Designing a minibinder against 3-hydroxyacyl-CoA dehydrogenase

An exposed strand flanked by helices poses two chemical problems at once. Its backbone needs hydrogen-bond partners in the proper register, while the nonpolar side chains around it need a complementary surface to shield them from water. Such is the site considered here, on a chordate 3-hydroxyacyl-CoA dehydrogenase. The structures and outcomes below are all computed rather than measured, so every effect on binding is a prediction.

Target sequence: MKLVEVIKTPMTSQKTFESLLDFSRALGKHPVACKDTPGFIVNRLLVPYLMEVVRLCERGEASKEDIDTAMKLGAGYPMGPFELLDYVGLDTTKFILDGWHEMDSKNPLFQPCPSLNKLVAEKKFGKKSGEGFYKYK

Starting binder, 77 residues: RNYSGYSIEEKVAIVMQVFEAQQARNPMSLPLGVAIIRADLLGELREEMEEGMSPEEQEEFMRMLEEAFREFFERFQ

The two are predicted to dock like this:
């Protein structure tokens, strides 16, 4: 099933909002509502989670392989967080995080992540580039 | 702006260009199976394009628009 985040502002009429919900459902999607906030729902929650995953590994508290296994088996995630970072792209993730950091530079959830920055600087963007946190063919 | 000089097909294409540009601004969402629809842009654009359409034309516009969106989403299964 695919999700649609429908973004509304105070200027959005109820009619316009409801028509977009109906349109999304007609397409076989499940719509959810969100205000115009950075990252909306999925990215706003997922990016900080992924950065804390990387920071856990940076602190030496667990290996990336064991962290991925723990989240898949322990929380039922279909993909481990390092696998997910390599799937969506490290450059993409850094682009988003840097933008949020600029908007709110003192927020601990949005602080730069050295391991991410290093890999992007080395042009290791994930699966699309052949290497990220892991190596791919 | 006034879109009365555009065919229904051209209006659908313009809406899809705006929608696709918005997905590009949130590049992590589509790979995760999440689409973003901004009501203040896409919703208002649709309403502006429907101005001056008969009810029959509005129905055809919506059918063609749904088909275009459905084809787009099939690329991101």
């Amino acid at each position: 099933m695919k999700l649609v985040e429908v973004i509304k502002t105070p200027m959005t009429s109820q009619k316009t909002f409801e028509s977009l919900l109906d349109f999304s459902r007609a397409l076989g999607k499940h719509p959810v509502a969100c205000k115009d906030t950075p990252g909306f729902i999925v990215n706003r929650l997922l990016v900080p989670y992924l950065m804390e995953v990387v920071r856990l590994c940076e602190r030496g508290e667990a290996s990336k392989e064991d962290i991925d296994t723990a989240m898949k088996l322990g929380a039922g995630y279909p993909m481990g967080p390092f696998e997910l970072l390599d799937y969506v792209g490290l450059d993409t993730t850094k682009f988003i995080l840097d933008g949020w950091h600029e908007m709110d530079s003192k927020n601990p959830l949005f602080q730069p992540c050295p391991s991410l920055n290093k890999l992007v600087a080395e042009k290791k963007f994930g699966k699309k580039s052949g290497e990220g946190f892991y190596k791919y063919k | 702006r006034n879109y009365s000089g555009y065919s229904i097909e051209e209006k659908v294409a313009i809406v899809m260009q705006v929608f696709e540009a918005q997905q590009a601004r949130n590049p992590m969402s589509l790979p995760l199976g999440v689409a973003i629809i901004r009501a203040d842009l896409l919703g208002e654009l649709r309403e502006e394009m429907e101005e001056g359409m008969s009810p029959e034309e509005q129905e055809e516009f919506m059918r063609m628009l749904e088909e275009a969106f459905r084809e787009f989403f099939e690329r991101f299964q």

In the starting model, the binder's strand and adjoining loops, from G33 to A39, pair with the target's backbone at L3, E5 and I7. The binder's second helix lies against target N43, L46 and V88, its third reaches target T16, and its fourth covers target F23 and L27. Each trial makes one or more swaps in the running best, which is initially this starting binder.

Trial 1. Under A35E, the predicted affinity of this binder moves sharply downward. Position 35 lies in the binder's strand, and its backbone hydrogen bonds to target L3 and E5 survive the swap. The glutamate also reaches target M1, but binder L32 loses contact with target L46. A plausible reading is that a long, charged side chain fits poorly here and shifts the neighboring helix. The swap is dropped.

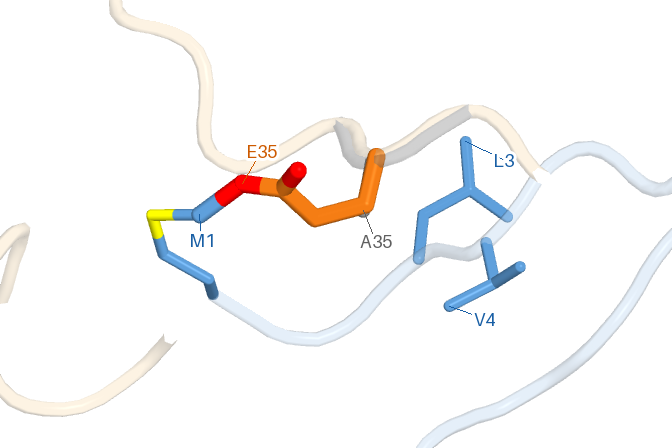
A35E beside target M1, L3 and V4, with the old side chain in gray, the new one in orange and target residues in blue. Only one of the repeated predictions is pictured each time, with dashes for its possible hydrogen bonds; the discussion ignores those that don't recur across predictions.

Trial 2. Swap in A35R and F73Y, and the binder ends up a much weaker one in the model. Arginine keeps the strand pairing but adds no contact, and binder L32 again leaves target L46. On the fourth helix, tyrosine retains target K29 and gains L27. The resemblance to the first trial casts suspicion on position 35, though the two swaps cannot be separated. Neither is kept.

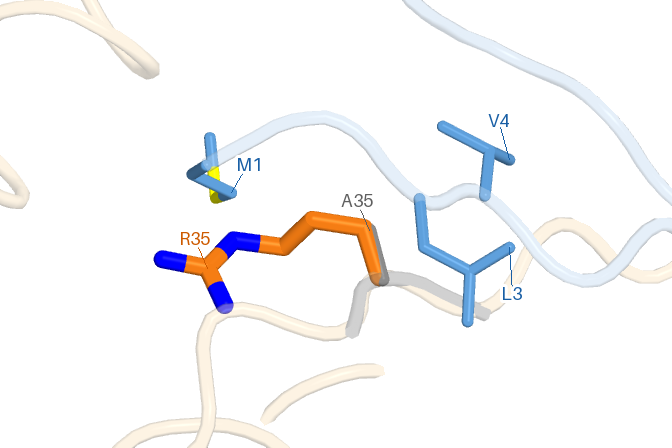
A35R beside target M1, L3 and V4.

Trial 3. Change: A35V. Predicted effect on the binder's hold on the target: neither tighter nor looser. Valine makes the same backbone bonds to target L3 and E5, and binder E66 picks up a contact with target L27. Compact and branched near the backbone, valine generally suits a strand, which may explain why it is tolerated where glutamate is not. With no clear gain, alanine stays.

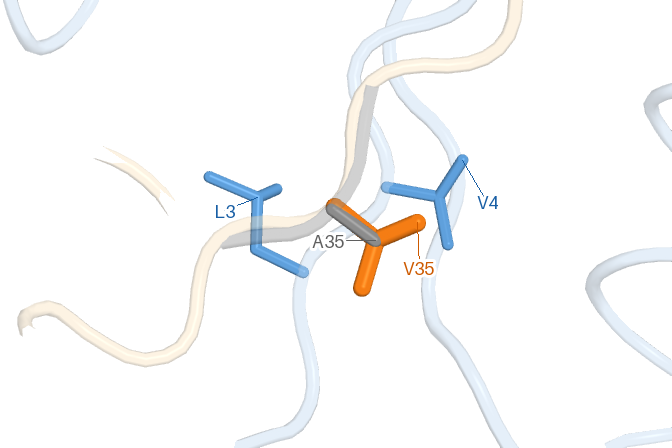
A35V beside target L3 and V4.

Trial 4. Put simply, E47D is predicted to make this binder stick to the target about as before. Glutamate, on the third helix, both hydrogen-bonds to target T16 and rests against it. Aspartate, shorter by a methylene group, keeps only the hydrogen bond, which suggests that the extra packing is worth little. The running best is unchanged.

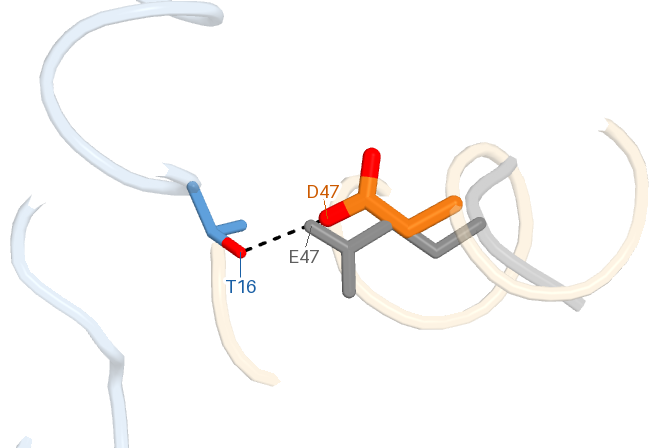
E47D beside target T16.

Trial 5. Under L32M and R38S, the computed affinity barely moves. Methionine, nonpolar and similar in size to leucine, meets the same target residues, L46, L84 and V88. Serine gives up the strand's salt bridge to target D36 and only grazes I7, while binder D40 gains hydrogen bonds to target T9 and T12. The salt bridge may be dispensable, or the new bonds may offset its loss. Neither swap is carried forward.

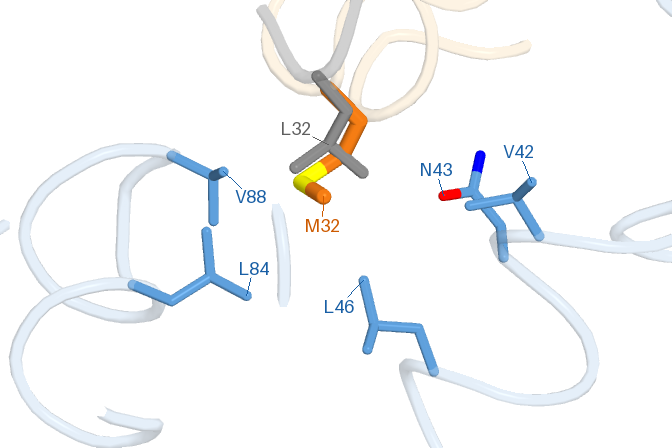
L32M among target V42, N43, L46, L84 and V88.

Trial 6. Swap in L32M and A35Y, and the result is a weaker predicted binder. Tyrosine preserves the strand pairing and reaches target K2, but methionine now touches target L46 and V88 without L84. Since L32M was part of a neutral pair in the previous trial, the bulky ring at 35 is the likelier cause. Both swaps are discarded.

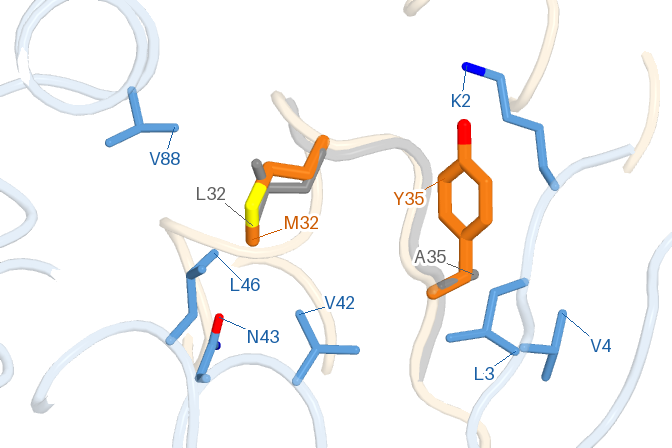
L32M and A35Y with target K2, L3, V4, V42, N43, L46 and V88.

Trial 7. Change: L65A with F76L. Modeled effect on the binder's hold: about neutral. Both sit on the fourth helix. Alanine surrenders most of leucine's contact with target F23, whereas the new leucine at 76 meets target M1, where phenylalanine had no consistent partner. A loss and a gain may cancel, or both may be minor. The starting design remains the running best.

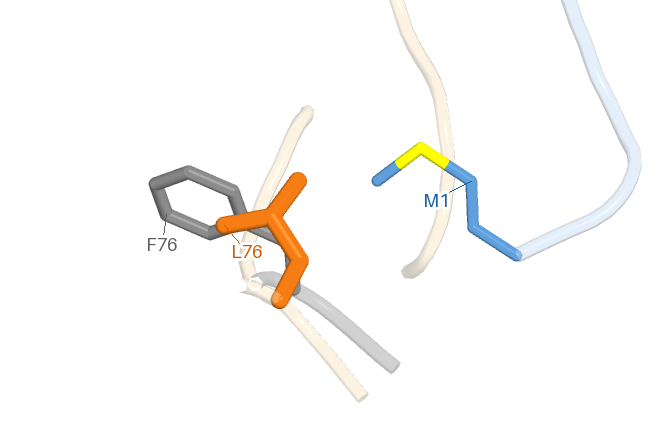
F76L beside target M1.

Trial 8. Put simply, A35R with E66Y makes the modeled binder stick less tightly. Tyrosine trades glutamate's contact with target F23 for packing against A26 and L27 and a hydrogen bond to the A26 backbone. Arginine again keeps only the backbone bonds at 35, and binder L32 again parts from target L46. The recurring pattern suggests that long side chains at 35 disturb the fit, and the pair is set aside.

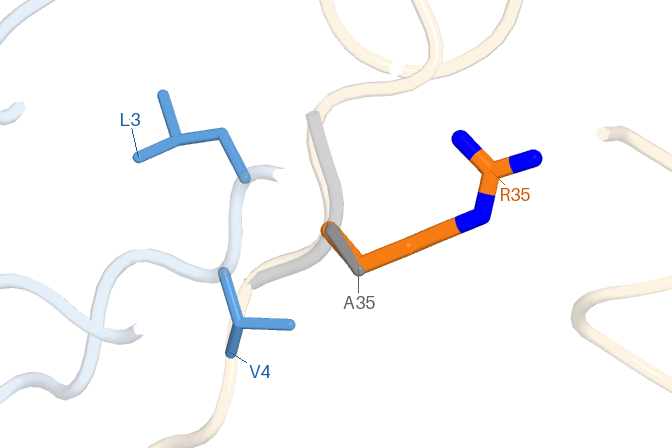
A35R beside target L3 and V4.

Trial 9. Under P27Y and E47M, predicted affinity falls steeply. Tyrosine keeps proline's contact with target T92 and adds F95. Methionine still lies against target T16 but lacks the hydrogen bond that both glutamate and aspartate supplied. That missing bond, or the loss of proline's rigidity in the second helix, could account for the decline. Neither swap is retained.

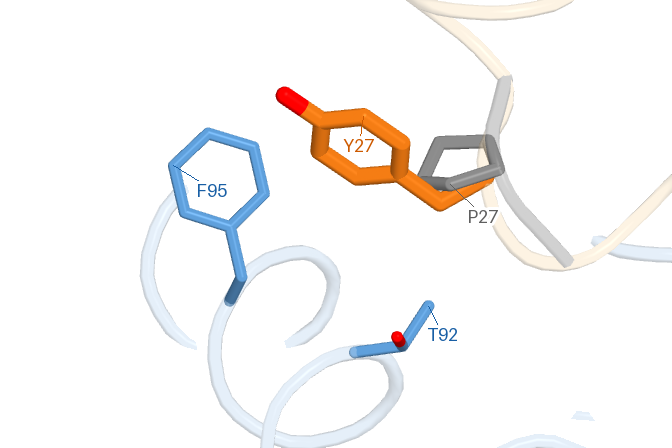
P27Y beside target T92 and F95.

Trial 10. Swap in D40N and R70F, and the binder is expected to end up far weaker. In the running best, loop residue D40 touches target T9 and lies near the like charge of target D36, while binder R70 hydrogen-bonds to the backbone of target A26 and leans on L27. Asparagine removes a charge, and phenylalanine cannot make arginine's hydrogen bond. The variant cannot be placed reliably on the target, however, so its contacts offer no explanation. It is dropped.

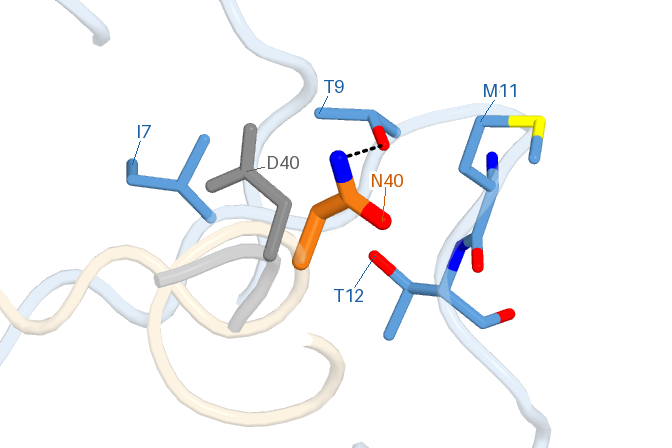
D40N with target I7, T9, M11 and T12.

Trial 11. Change: L32Y with F69L. Predicted effect on the binder's hold: much looser. Tyrosine leaves target V88, extends to Y77 and P78, and hydrogen-bonds to the backbone of M79. Meanwhile binder P27, M28 and P31 lose their respective links to target T92, I96 and Y87. Leucine at 69 still meets target F23 and L27. The larger ring at 32 appears to displace the second helix, although the smaller side chain at 69 may contribute to the loss. The running best stands.

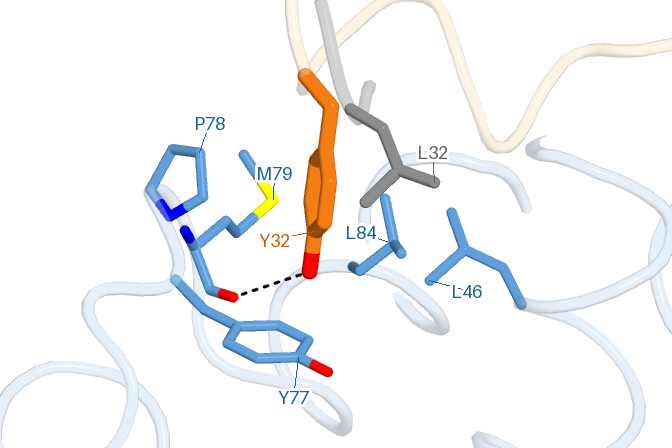
L32Y with target L46, Y77, P78, M79 and L84, the old binder superimposed on the new pose.

Trial 12. Put simply, S29T with A39L is predicted to make this binder stick far less tightly. Serine, in the second helix, originally hydrogen-bonds to target N43, and alanine, just past the strand, pairs with the backbone of target I7 and touches T12. Both swaps add bulk where room may be scarce, but that remains conjecture because the model settles on no dependable arrangement. Neither is kept.

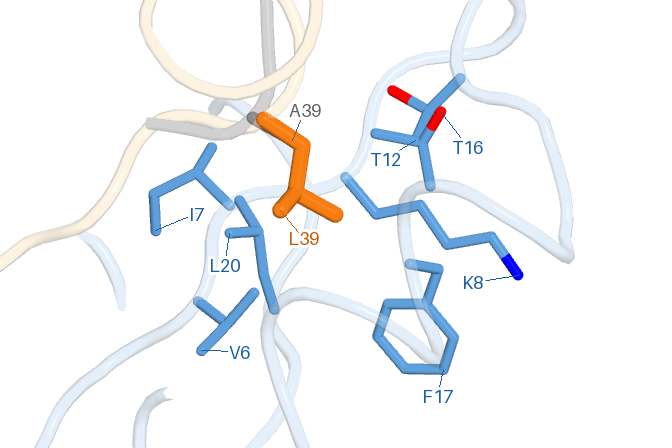
A39L with target V6, I7, K8, T12, T16, F17 and L20.

Trial 13. Under G33L and R38Y, computed affinity moves far downward. Binder G33 originally pairs with the backbone of target L3, and binder R38 contacts target I7 and D36. The new binding geometry is too uncertain to read. Because the salt bridge was lost without net cost in trial 5, suspicion falls on replacing glycine, which can adopt backbone angles that leucine resists, though tyrosine's bulk may also matter. The pair is rejected.

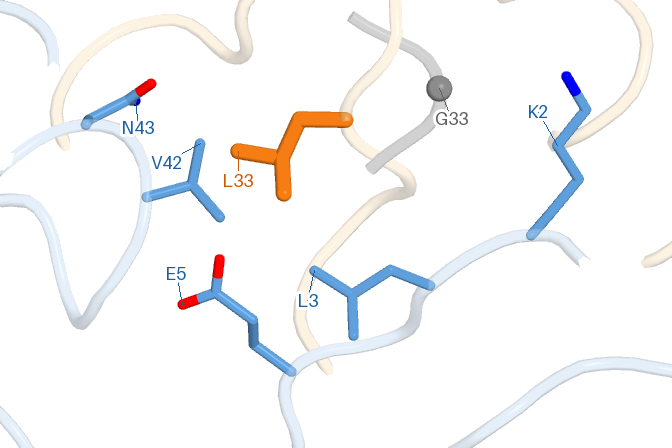
G33L with target K2, L3, E5, V42 and N43.

Trial 14. Swap in R46P and F69Y, and the model yields a much weaker binder. Arginine only brushes target S19, L20 and F23, and proline makes no lasting contact. Tyrosine keeps phenylalanine's partners, target F23 and L27. Binder D40 and E47 lose their packing against target T9 and T16, respectively. Proline may distort the third helix, and the added hydroxyl may be unwelcome on a nonpolar patch. Both swaps are dropped.

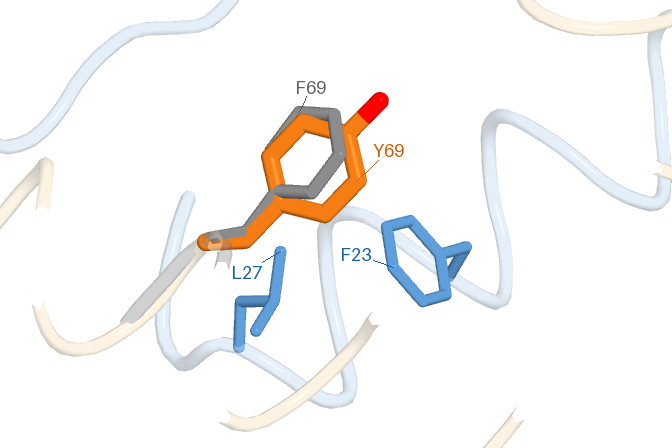
F69Y beside target F23 and L27.

Trial 15. Change: P31K. Predicted effect on the binder's hold: tighter. Lysine, in the second helix, keeps the backbone hydrogen bond to target Y87 and adds packing against Y87 and V88. Its long hydrocarbon stem probably covers these residues better than proline's compact ring. Elsewhere, binder F72 gains target M1, while binder V34 and R38 lose target V42 and I7, respectively. This variant becomes the running best.

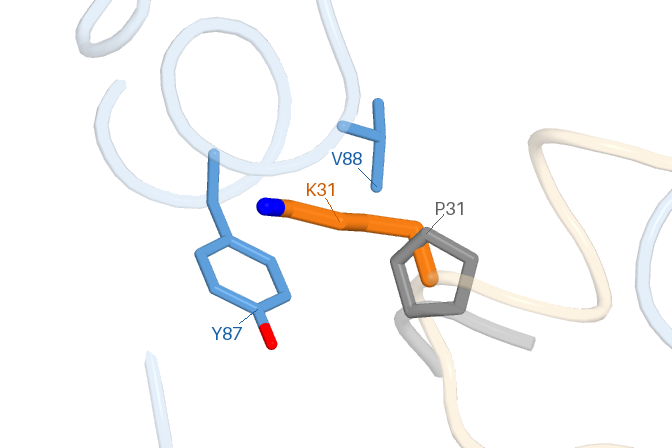
P31K beside target Y87 and V88.

Trial 16. Put simply, adding Q17R and R46M makes this binder stick more tightly in the prediction. In the running best, binder R46 hydrogen-bonds to target S19. Methionine exchanges that bond for contact with target F23, an aromatic ring well suited to a flexible, sulfur-bearing side chain. Position 17, on the first helix, has no consistent target contact before or after. Methionine is thus the likelier source of the gain, but neither swap is tested alone. Both are carried forward.

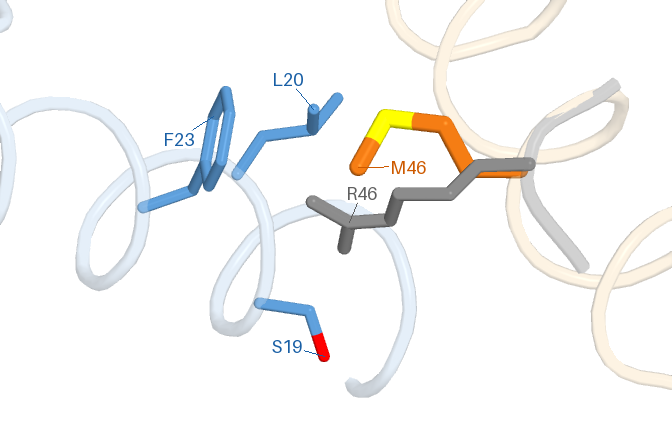
R46M beside target S19, L20 and F23.

The best design overall carries Q17R, P31K and R46M. It is predicted to bind far better than the start, and its interface is modeled with confidence.

Final sequence: RNYSGYSIEEKVAIVMRVFEAQQARNPMSLKLGVAIIRADLLGELMEEMEEGMSPEEQEEFMRMLEEAFREFFERFQ

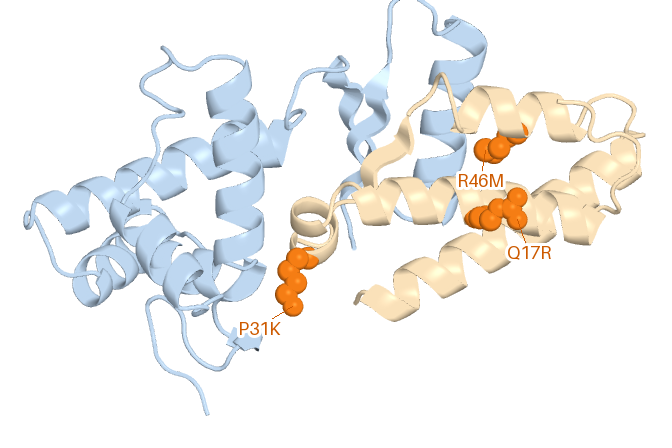
The final complex, with the target in pale blue, the binder in pale orange and the side chains that differ from the start as orange spheres.

For this target, the predictions favor a binder whose backbone at 35, 37 and 39 pairs with target L3, E5 and I7, supported by nonpolar side chains at binder 34, 36 and 37. Position 35 does best with a compact residue, alanine or valine, as every variant with glutamate, arginine or tyrosine there fares worse. On the second helix, the favored arrangement has M28 against the target's nonpolar surface, leucine or methionine at 32, and lysine at 31 lying along target Y87 and V88. On the other side, target F23 and L27 are covered by binder F69 and its neighbors, probably helped by methionine at 46, while an acidic residue at binder 47 hydrogen-bonds to target T16.

Less certainly, since the evidence comes from paired swaps, the predictions favor keeping binder S29, G33 and A39 small, retaining P27, D40 and R70, and avoiding proline at 46 and tyrosine at 32 or 69. Above all, they discourage reaching for a new contact with a side chain so large that it unsettles the strand and helices already in place.